Side-chain changes in a nanobody designed against an Actinomycetes HTH protein

The target was the TFIIEalpha/SarR/Rpc3 HTH domain-containing protein from Actinomycetes bacterium.

Target sequence, possibly one domain of the protein: MDLSILALLEEHGSLAYEQIAAQLNRPPDLVRNALVDLRNRGFVDVLRVGELEGNRTRAAAYWRLTDAGRAELAQRRST

Starting nanobody (VHH), numbered sequentially rather than by an antibody scheme: QVKLQESGGGLVQPGGSLRLSCASSVPISSFLEMGWYRQAPGKQRELVAGINSAGGTKYADSVKGRFTISRDDAKNTVFLQMNSLTTEDTAVYYCNAEYLDGSFLDDYWGQGTQVTVSS

Computed backbone of the complex, before any changes:
């Protein structure tokens, strides 16, 4: 599932986790957990879209590849 | 309601050490990432150190090798061990926690703890 997520993000730039889950036809909770794991490994990060105010703020989370994520995708495709 | 409380700041001589603590009112295992930021007078707030839910760490270049971030999930606490302090480390230090709530990313901030490095 990791490779499919990385490839989808390369194609679309950034996506919400529900959009990724719908495109891959996979359970949203599994996709969210995979995205958290990929972020912890440095392959994706979260774009924040919206206004941030005060010491508690909320933003819509959109996922995108990092430079390391692009390199991992290219490596996985070459092997 | 998420509350973050920093402690351990104070006055210290150059070359000294301090240990900061950030206690959370909720399990820290629920956060995507926690970290320490600092702000000196007249400067922008900057990332000092971060720790993710898998235990991976990151540091600002200015503190690498001197500061260590760690977490204790049983105590709901994140620590910053600060060694070899210099006057350039003088700032208010803020705890931050990121919470992923479905499609939303929430940030929580503590009130800050003052660290002063002076002869």
């Amino acid at each position: 599932m990791d490779l499919s997520i990385l490839a989808l993000l390369e194609e679309h730039g950034s996506l919400a986790y529900e959009q990724i889950a719908a495109q891959l036809n996979r359970p949203p909770d599994l996709v969210r957990n995979a995205l958290v794991d990929l972020r912890n490994r440095g392959f994706v990060d979260v774009l924040r879209v919206g206004e941030l105010e005060g010491n508690r703020t909320r933003a819509a989370a959109y996922w995108r590849l990092t430079d390391a994520g692009r390199a991992e995708l290219a490596q996985r495709r070459s092997t | 309601q998420v509350k973050l409380q920093e402690s351990g700041g104070g006055l210290v001589q150059p070359g000294g050490s301090l240990r900061l603590s950030c206690a959370s009112s909720v399990p820290i295992s629920s956060f995507l990432e926690m970290g320490w930021y600092r702000q000196a007078p007249g400067k922008q707030r900057e990332l000092v150190a971060g720790i993710n839910s898998a235990g991976g760490t990151k540091y600002a270049d200015s503190v690498k090798g001197r500061f260590t971030i760690s977490r204790d999930d049983a105590k709901n606490t994140v620590f910053l061990q600060m060694n070899s302090l210099t006057t350039e480390d003088t700032a208010v230090y803020y705890c931050n926690a990121e919470y992923l709530d479905g499609s939303f990313l929430d940030d929580y901030w503590g009130q800050g703890t003052q660290v002063t490095v002076s002869s």

Both the structures and the binding outcomes drawn from them were computed, not measured.

Round 1 was S103G, in the binder's CDR3. The serine hydrogen-bonded to target E18, and its backbone paired with that of target A61. The prediction for S103G was favorable, and the variant became the template, meaning the best design so far and the base for further changes. Glycine kept the A61 pairing but gave up the E18 bond, and binder framework residue W109 lost a backbone bond to target N55. Lost bonds don't explain a gain, but having no side chain may have let the loop sit more comfortably against the target's strand.

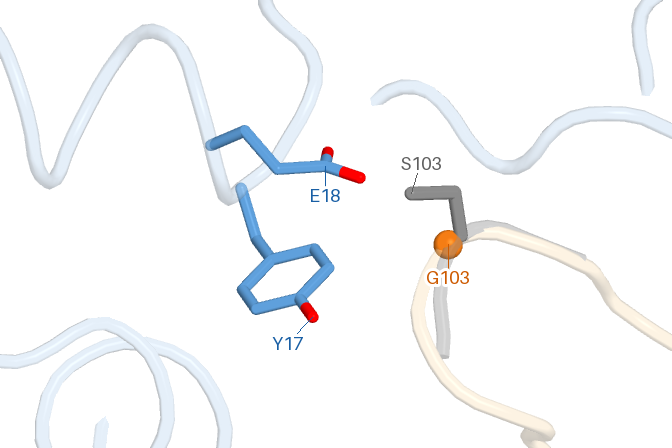
Binder change S103G beside target Y17 and E18, with the old side chain in gray, the new residue in orange and target residues in blue. Here and below, any dashes link polar atoms that lie close in one sampled model; the description keeps to bonds found in a majority of the models.

Round 2 tried G103R, replacing the glycine whose only contact was that backbone bond to target A61. The variant's predicted affinity decreased, so glycine stayed. Arginine kept the bond and lay against target Y17 and E18, but formed no salt bridge with the glutamate. Fitting a long side chain beside this helix probably cost more than the added contact returned.

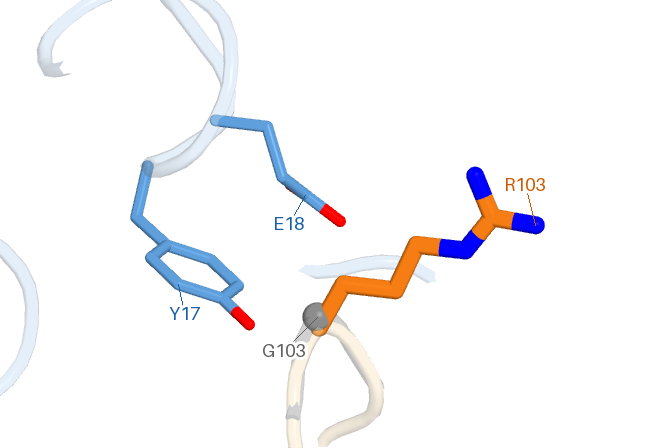
Binder change G103R with target Y17 and E18.

Round 3 made L100F in CDR3, where the leucine rested against target R32 and W63. In the model, this looked like a far worse binder than the template. No reliable bound arrangement emerged, so there were no new contacts to inspect. One plausible reading is that the space between the arginine's stalk and the tryptophan ring suited leucine but not a larger, rigid ring.

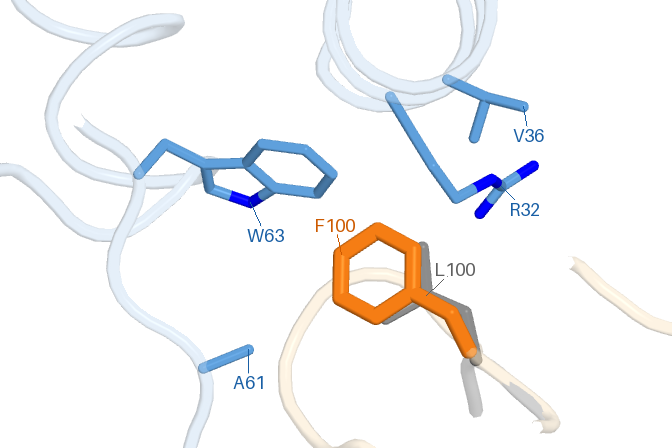
Binder change L100F with target R32, V36, A61 and W63.

Round 4 was G102T, at a CDR3 glycine that only grazed target Y17 and R32. Put simply, G102T was predicted to make the binder stick much less tightly. Threonine settled against target Y17 and binder F104 gained contact with target A59, but binder L100 came away from target W63. The branched side chain may have reshaped the loop at the expense of a more valuable hydrophobic contact.

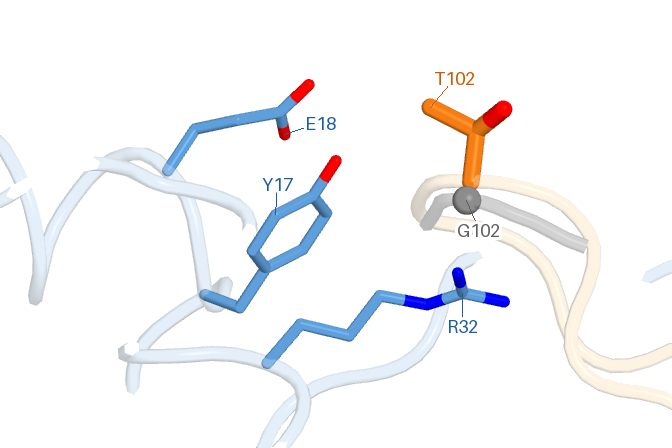
Binder change G102T with target Y17, E18 and R32.

Round 5 combined L32D/D107A. Binder L32, in CDR1, leaned on target V36 and R39, while D107, in CDR3, formed a salt bridge with target R48 and backbone bonds with target T57. What the pair did to computed binding was reduce it sharply. The binder could not be placed with confidence. Putting a charge against a valine and removing a salt bridge could each have hurt, and this round could not separate them.

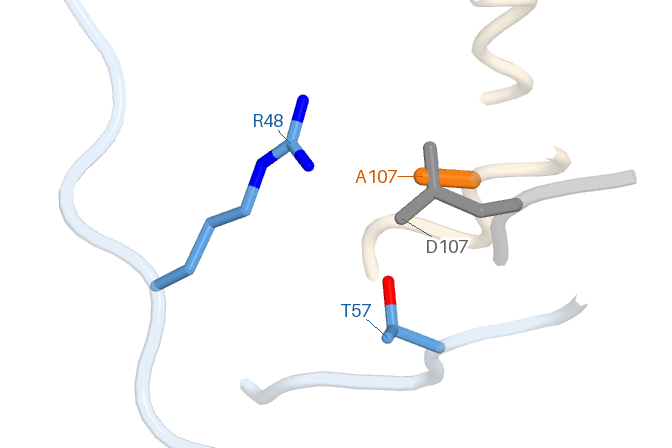
Binder change D107A with target R48 and T57.

Round 6 tried L100E/F104N, both in CDR3. L100 had contacted target R32 and W63, and F104 had lain against target R58 and A60. Once these changes were made, the modelled interaction was badly undermined, and no dependable complex came out. Both swapped hydrophobic surface for polar groups, which likely cost packing. Offering target R32 a possible acidic partner was apparently not enough to compensate.

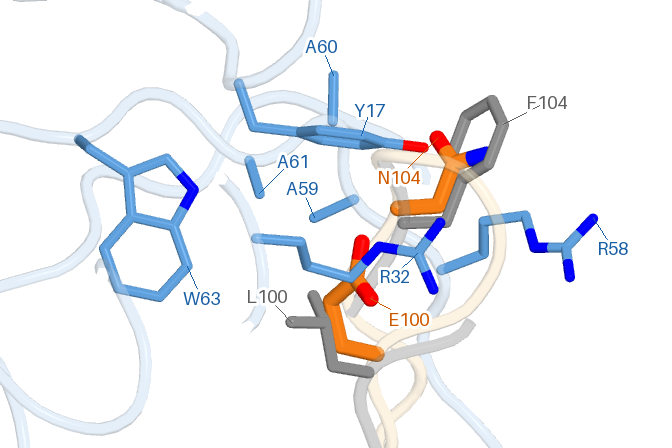
Binder changes L100E/F104N with target residues including R32, R58, A60 and W63.

Round 7 was L32A/G103I, changing the leucine on target V36 and R39 and the glycine paired with target A61. The computed verdict was strongly unfavorable. Alanine made no consistent contact with the target, while isoleucine kept the backbone bond and touched target E18. Lost packing in CDR1 and added bulk at position 103 may both have contributed, the latter echoing round 2.

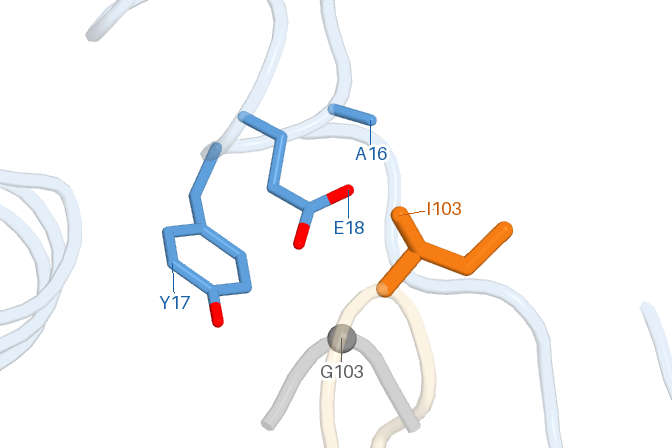
Binder change G103I with target A16, Y17 and E18.

Round 8 made S53F/D106R. Binder S53, in CDR2, hydrogen-bonded to target N40, and D106, in CDR3, lay against target R58 in a salt bridge. Predicted affinity fell steeply, and the binder's position was too uncertain to read contacts from. An arginine facing R58 would be expected to repel it, and phenylalanine could not supply serine's hydrogen bond, but neither change was tested alone.

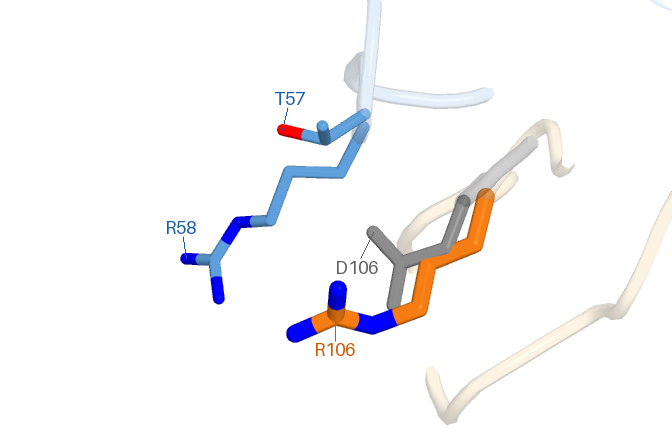
Binder change D106R with target T57 and R58.

Round 9 tried D101Q, at another CDR3 aspartate that formed a salt bridge with target R58. In the prediction, the variant looked like neither a better nor a worse binder than the template, which kept its aspartate. Glutamine hydrogen-bonded to R58 instead. A neutral polar contact seemed sufficient here, perhaps because binder D106 already supplied a countercharge.

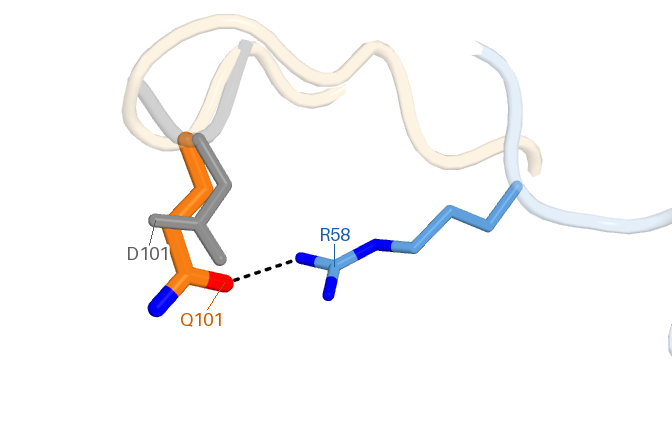
Binder change D101Q with target R58.

Round 10 was E98Y, at a CDR3 glutamate that formed salt bridges with both target R39 and R48. In short, the model had this binder holding on far less tightly, and it offered no trustworthy placement. The carboxylate had linked an arginine on a helix with one on a strand, a job that a bulky, neutral tyrosine probably could not do.

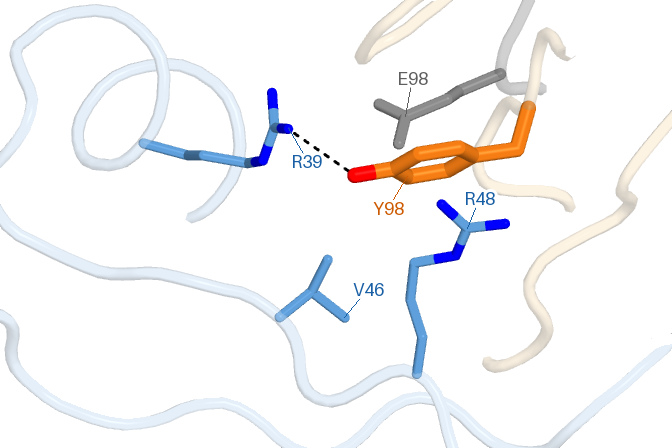
Binder change E98Y with target R39, V46 and R48.

Round 11 combined L100F/L105N in CDR3. L100 sat against target R32 and W63, while L105 nestled against target V46 and R48 and paired its backbone with target A59. The effect on predicted binding, relative to the template, was a large reduction. Again the complex was too uncertain to interpret. L100F alone had already caused a large loss, so this said little about L105N, although asparagine would be an unlikely match for a valine surface.

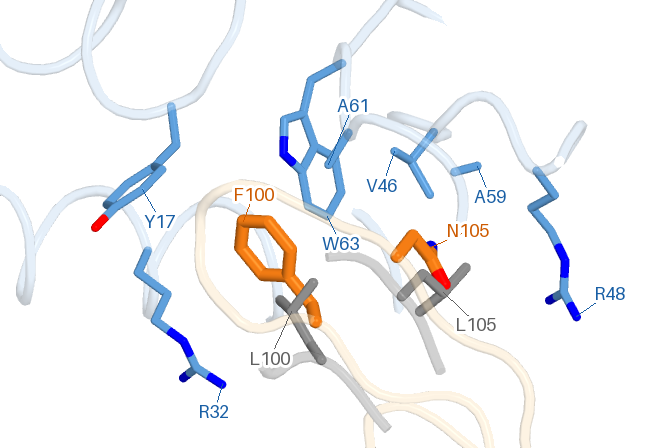
Binder changes L100F/L105N with target residues including R32, V46, R48, A59 and W63.

Round 12 made D101E, lengthening the acid paired with target R58 by one carbon. With that change, the computed interaction was essentially preserved, and the template stayed as it was. Glutamate kept the salt bridge. Together with round 9, this suggested that the flexible arginine could accommodate partners of different length and charge at position 101.

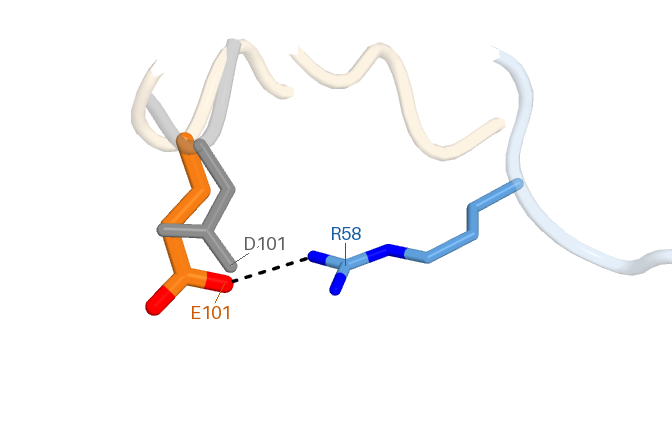
Binder change D101E with target R58.

Round 13 tried L32P/A54V. The CDR1 leucine touched target V36 and R39, and the CDR2 alanine touched target N40. The prediction for the pair was unfavorable. Proline only brushed target R39 and N40, while valine kept the N40 contact. Binder E33 gained a salt bridge to target R39, but binder N52 lost its hydrogen bond and packing with target N40, and binder D106 lost its packing against target R58. Either change may have shifted how CDR1 and CDR2 met the helix.

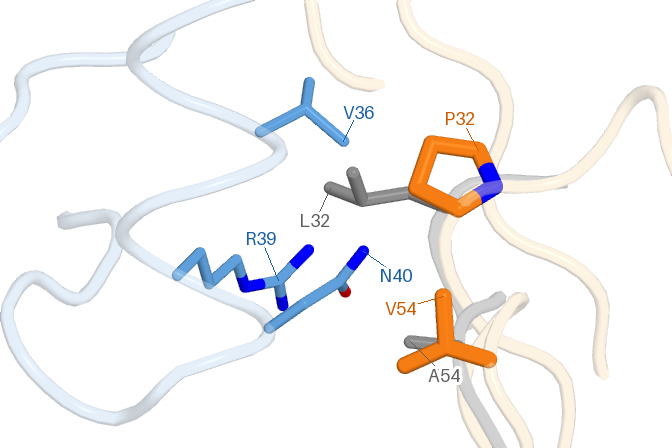
Binder changes L32P/A54V with target V36, R39 and N40.

Round 14 was S53R, at the CDR2 serine that hydrogen-bonded to target N40. The variant's expected affinity decreased greatly. Arginine found no lasting partner, binder N52 lost its bond to the N40 backbone, and binder A54 lost contact with N40. Even binder L100 parted from target W63. A large residue here probably pushed CDR2 off the helix, which would also fit the variant carrying S53F in round 8.

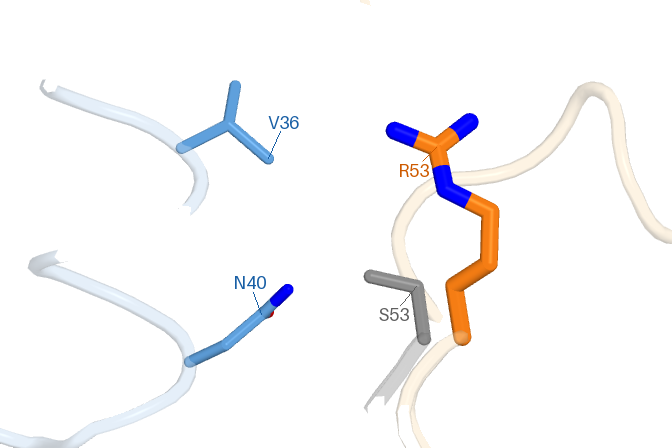
Binder change S53R with target V36 and N40.

Round 15 combined F104Y/D107E in CDR3. F104 lay against target R58 and A60, and D107 had a salt bridge to target R48 and backbone bonds to target T57. In the model, this looked like a better binder than the template, and both changes were carried forward. Tyrosine contacted target L52 and R58, while glutamate kept the backbone pairing with T57 but not the salt bridge. Binder E98 also lost its bridge to target R48, which now hydrogen-bonded to the backbone of binder L105, and binder E33 gained a bridge to target R39. The benefit may have come from the ring's new packing or from the rearranged polar contacts, so neither change could be credited alone.

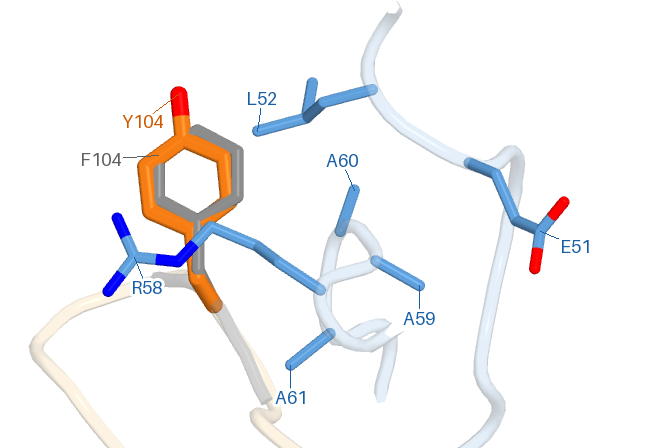
Binder change F104Y with target residues including E51, L52, R58 and A60.

Round 16 made G103N/E107T, at two residues that met the target through backbone pairing, with A61 and T57 respectively. Put simply, the pair was predicted to make the binder stick less tightly, and it was not kept. Both backbone bonds survived. Asparagine lay against target Y17 and E18 and hydrogen-bonded to E18, and threonine hydrogen-bonded to target R48. These added contacts don't explain the loss. A penalty for having a side chain at 103 would fit the serine, arginine and isoleucine results, though E107T may have contributed.

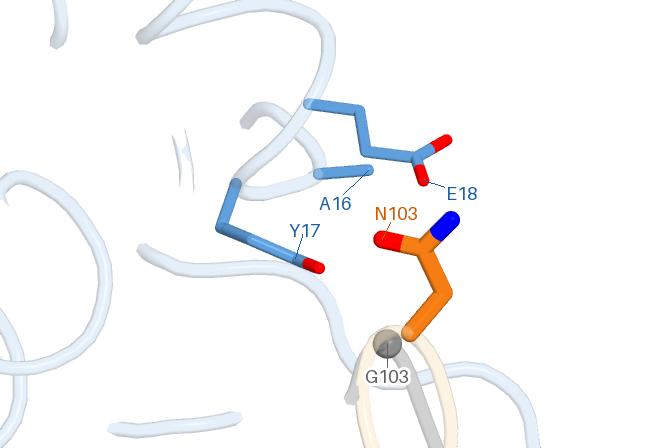
Binder change G103N with target A16, Y17 and E18.

The best design overall was the round 15 template, S103G/F104Y/D107E. It was predicted to bind far better than the starting nanobody, with moderate confidence in the modelled interface.

Final sequence: QVKLQESGGGLVQPGGSLRLSCASSVPISSFLEMGWYRQAPGKQRELVAGINSAGGTKYADSVKGRFTISRDDAKNTVFLQMNSLTTEDTAVYYCNAEYLDGGYLDEYWGQGTQVTVSS

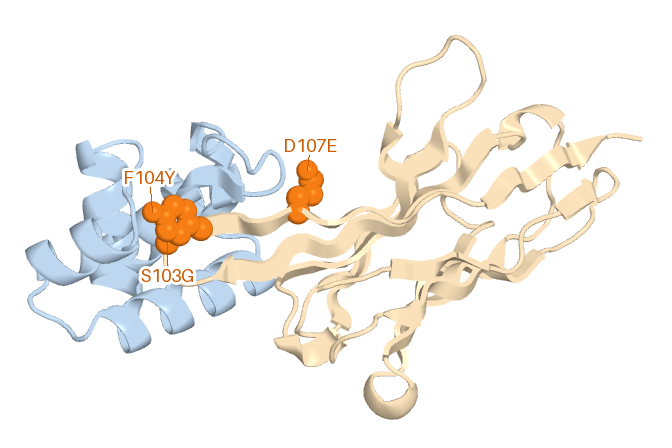
The whole final complex, with the target in pale blue, the binder in pale orange and the side chains that differ from the start as orange spheres.

Taken together, the predictions favored a CDR3 whose backbone paired with the target, through binder positions 103, 105 and 107 to target A61, A59 and T57. They favored glycine at 102 and 103, even over residues that made more contacts. Around that backbone, the best design had leucine at 100 against target R32 and W63, an aromatic ring at 104 against target L52 and R58, and leucines at 105 and 32 against target V46 and V36. The evidence for 32, 104 and 105 came only from paired changes.

The target's arginine-rich face suited acidic partners, most clearly binder E98, which joined E33 at target R39, and probably D106 at target R58. Position 101 accepted aspartate, glutamate or glutamine about equally, and a salt bridge from 107 was dispensable. In CDR2, the predictions favored a small hydrogen-bonding residue at 53, with N52 and A54 flanking it at target N40. They argued against bulk at 53, 102 or 103, against aromatic rings at 98 or 100 and, less directly, against making the hydrophobic contacts polar or placing a positive charge opposite target R58.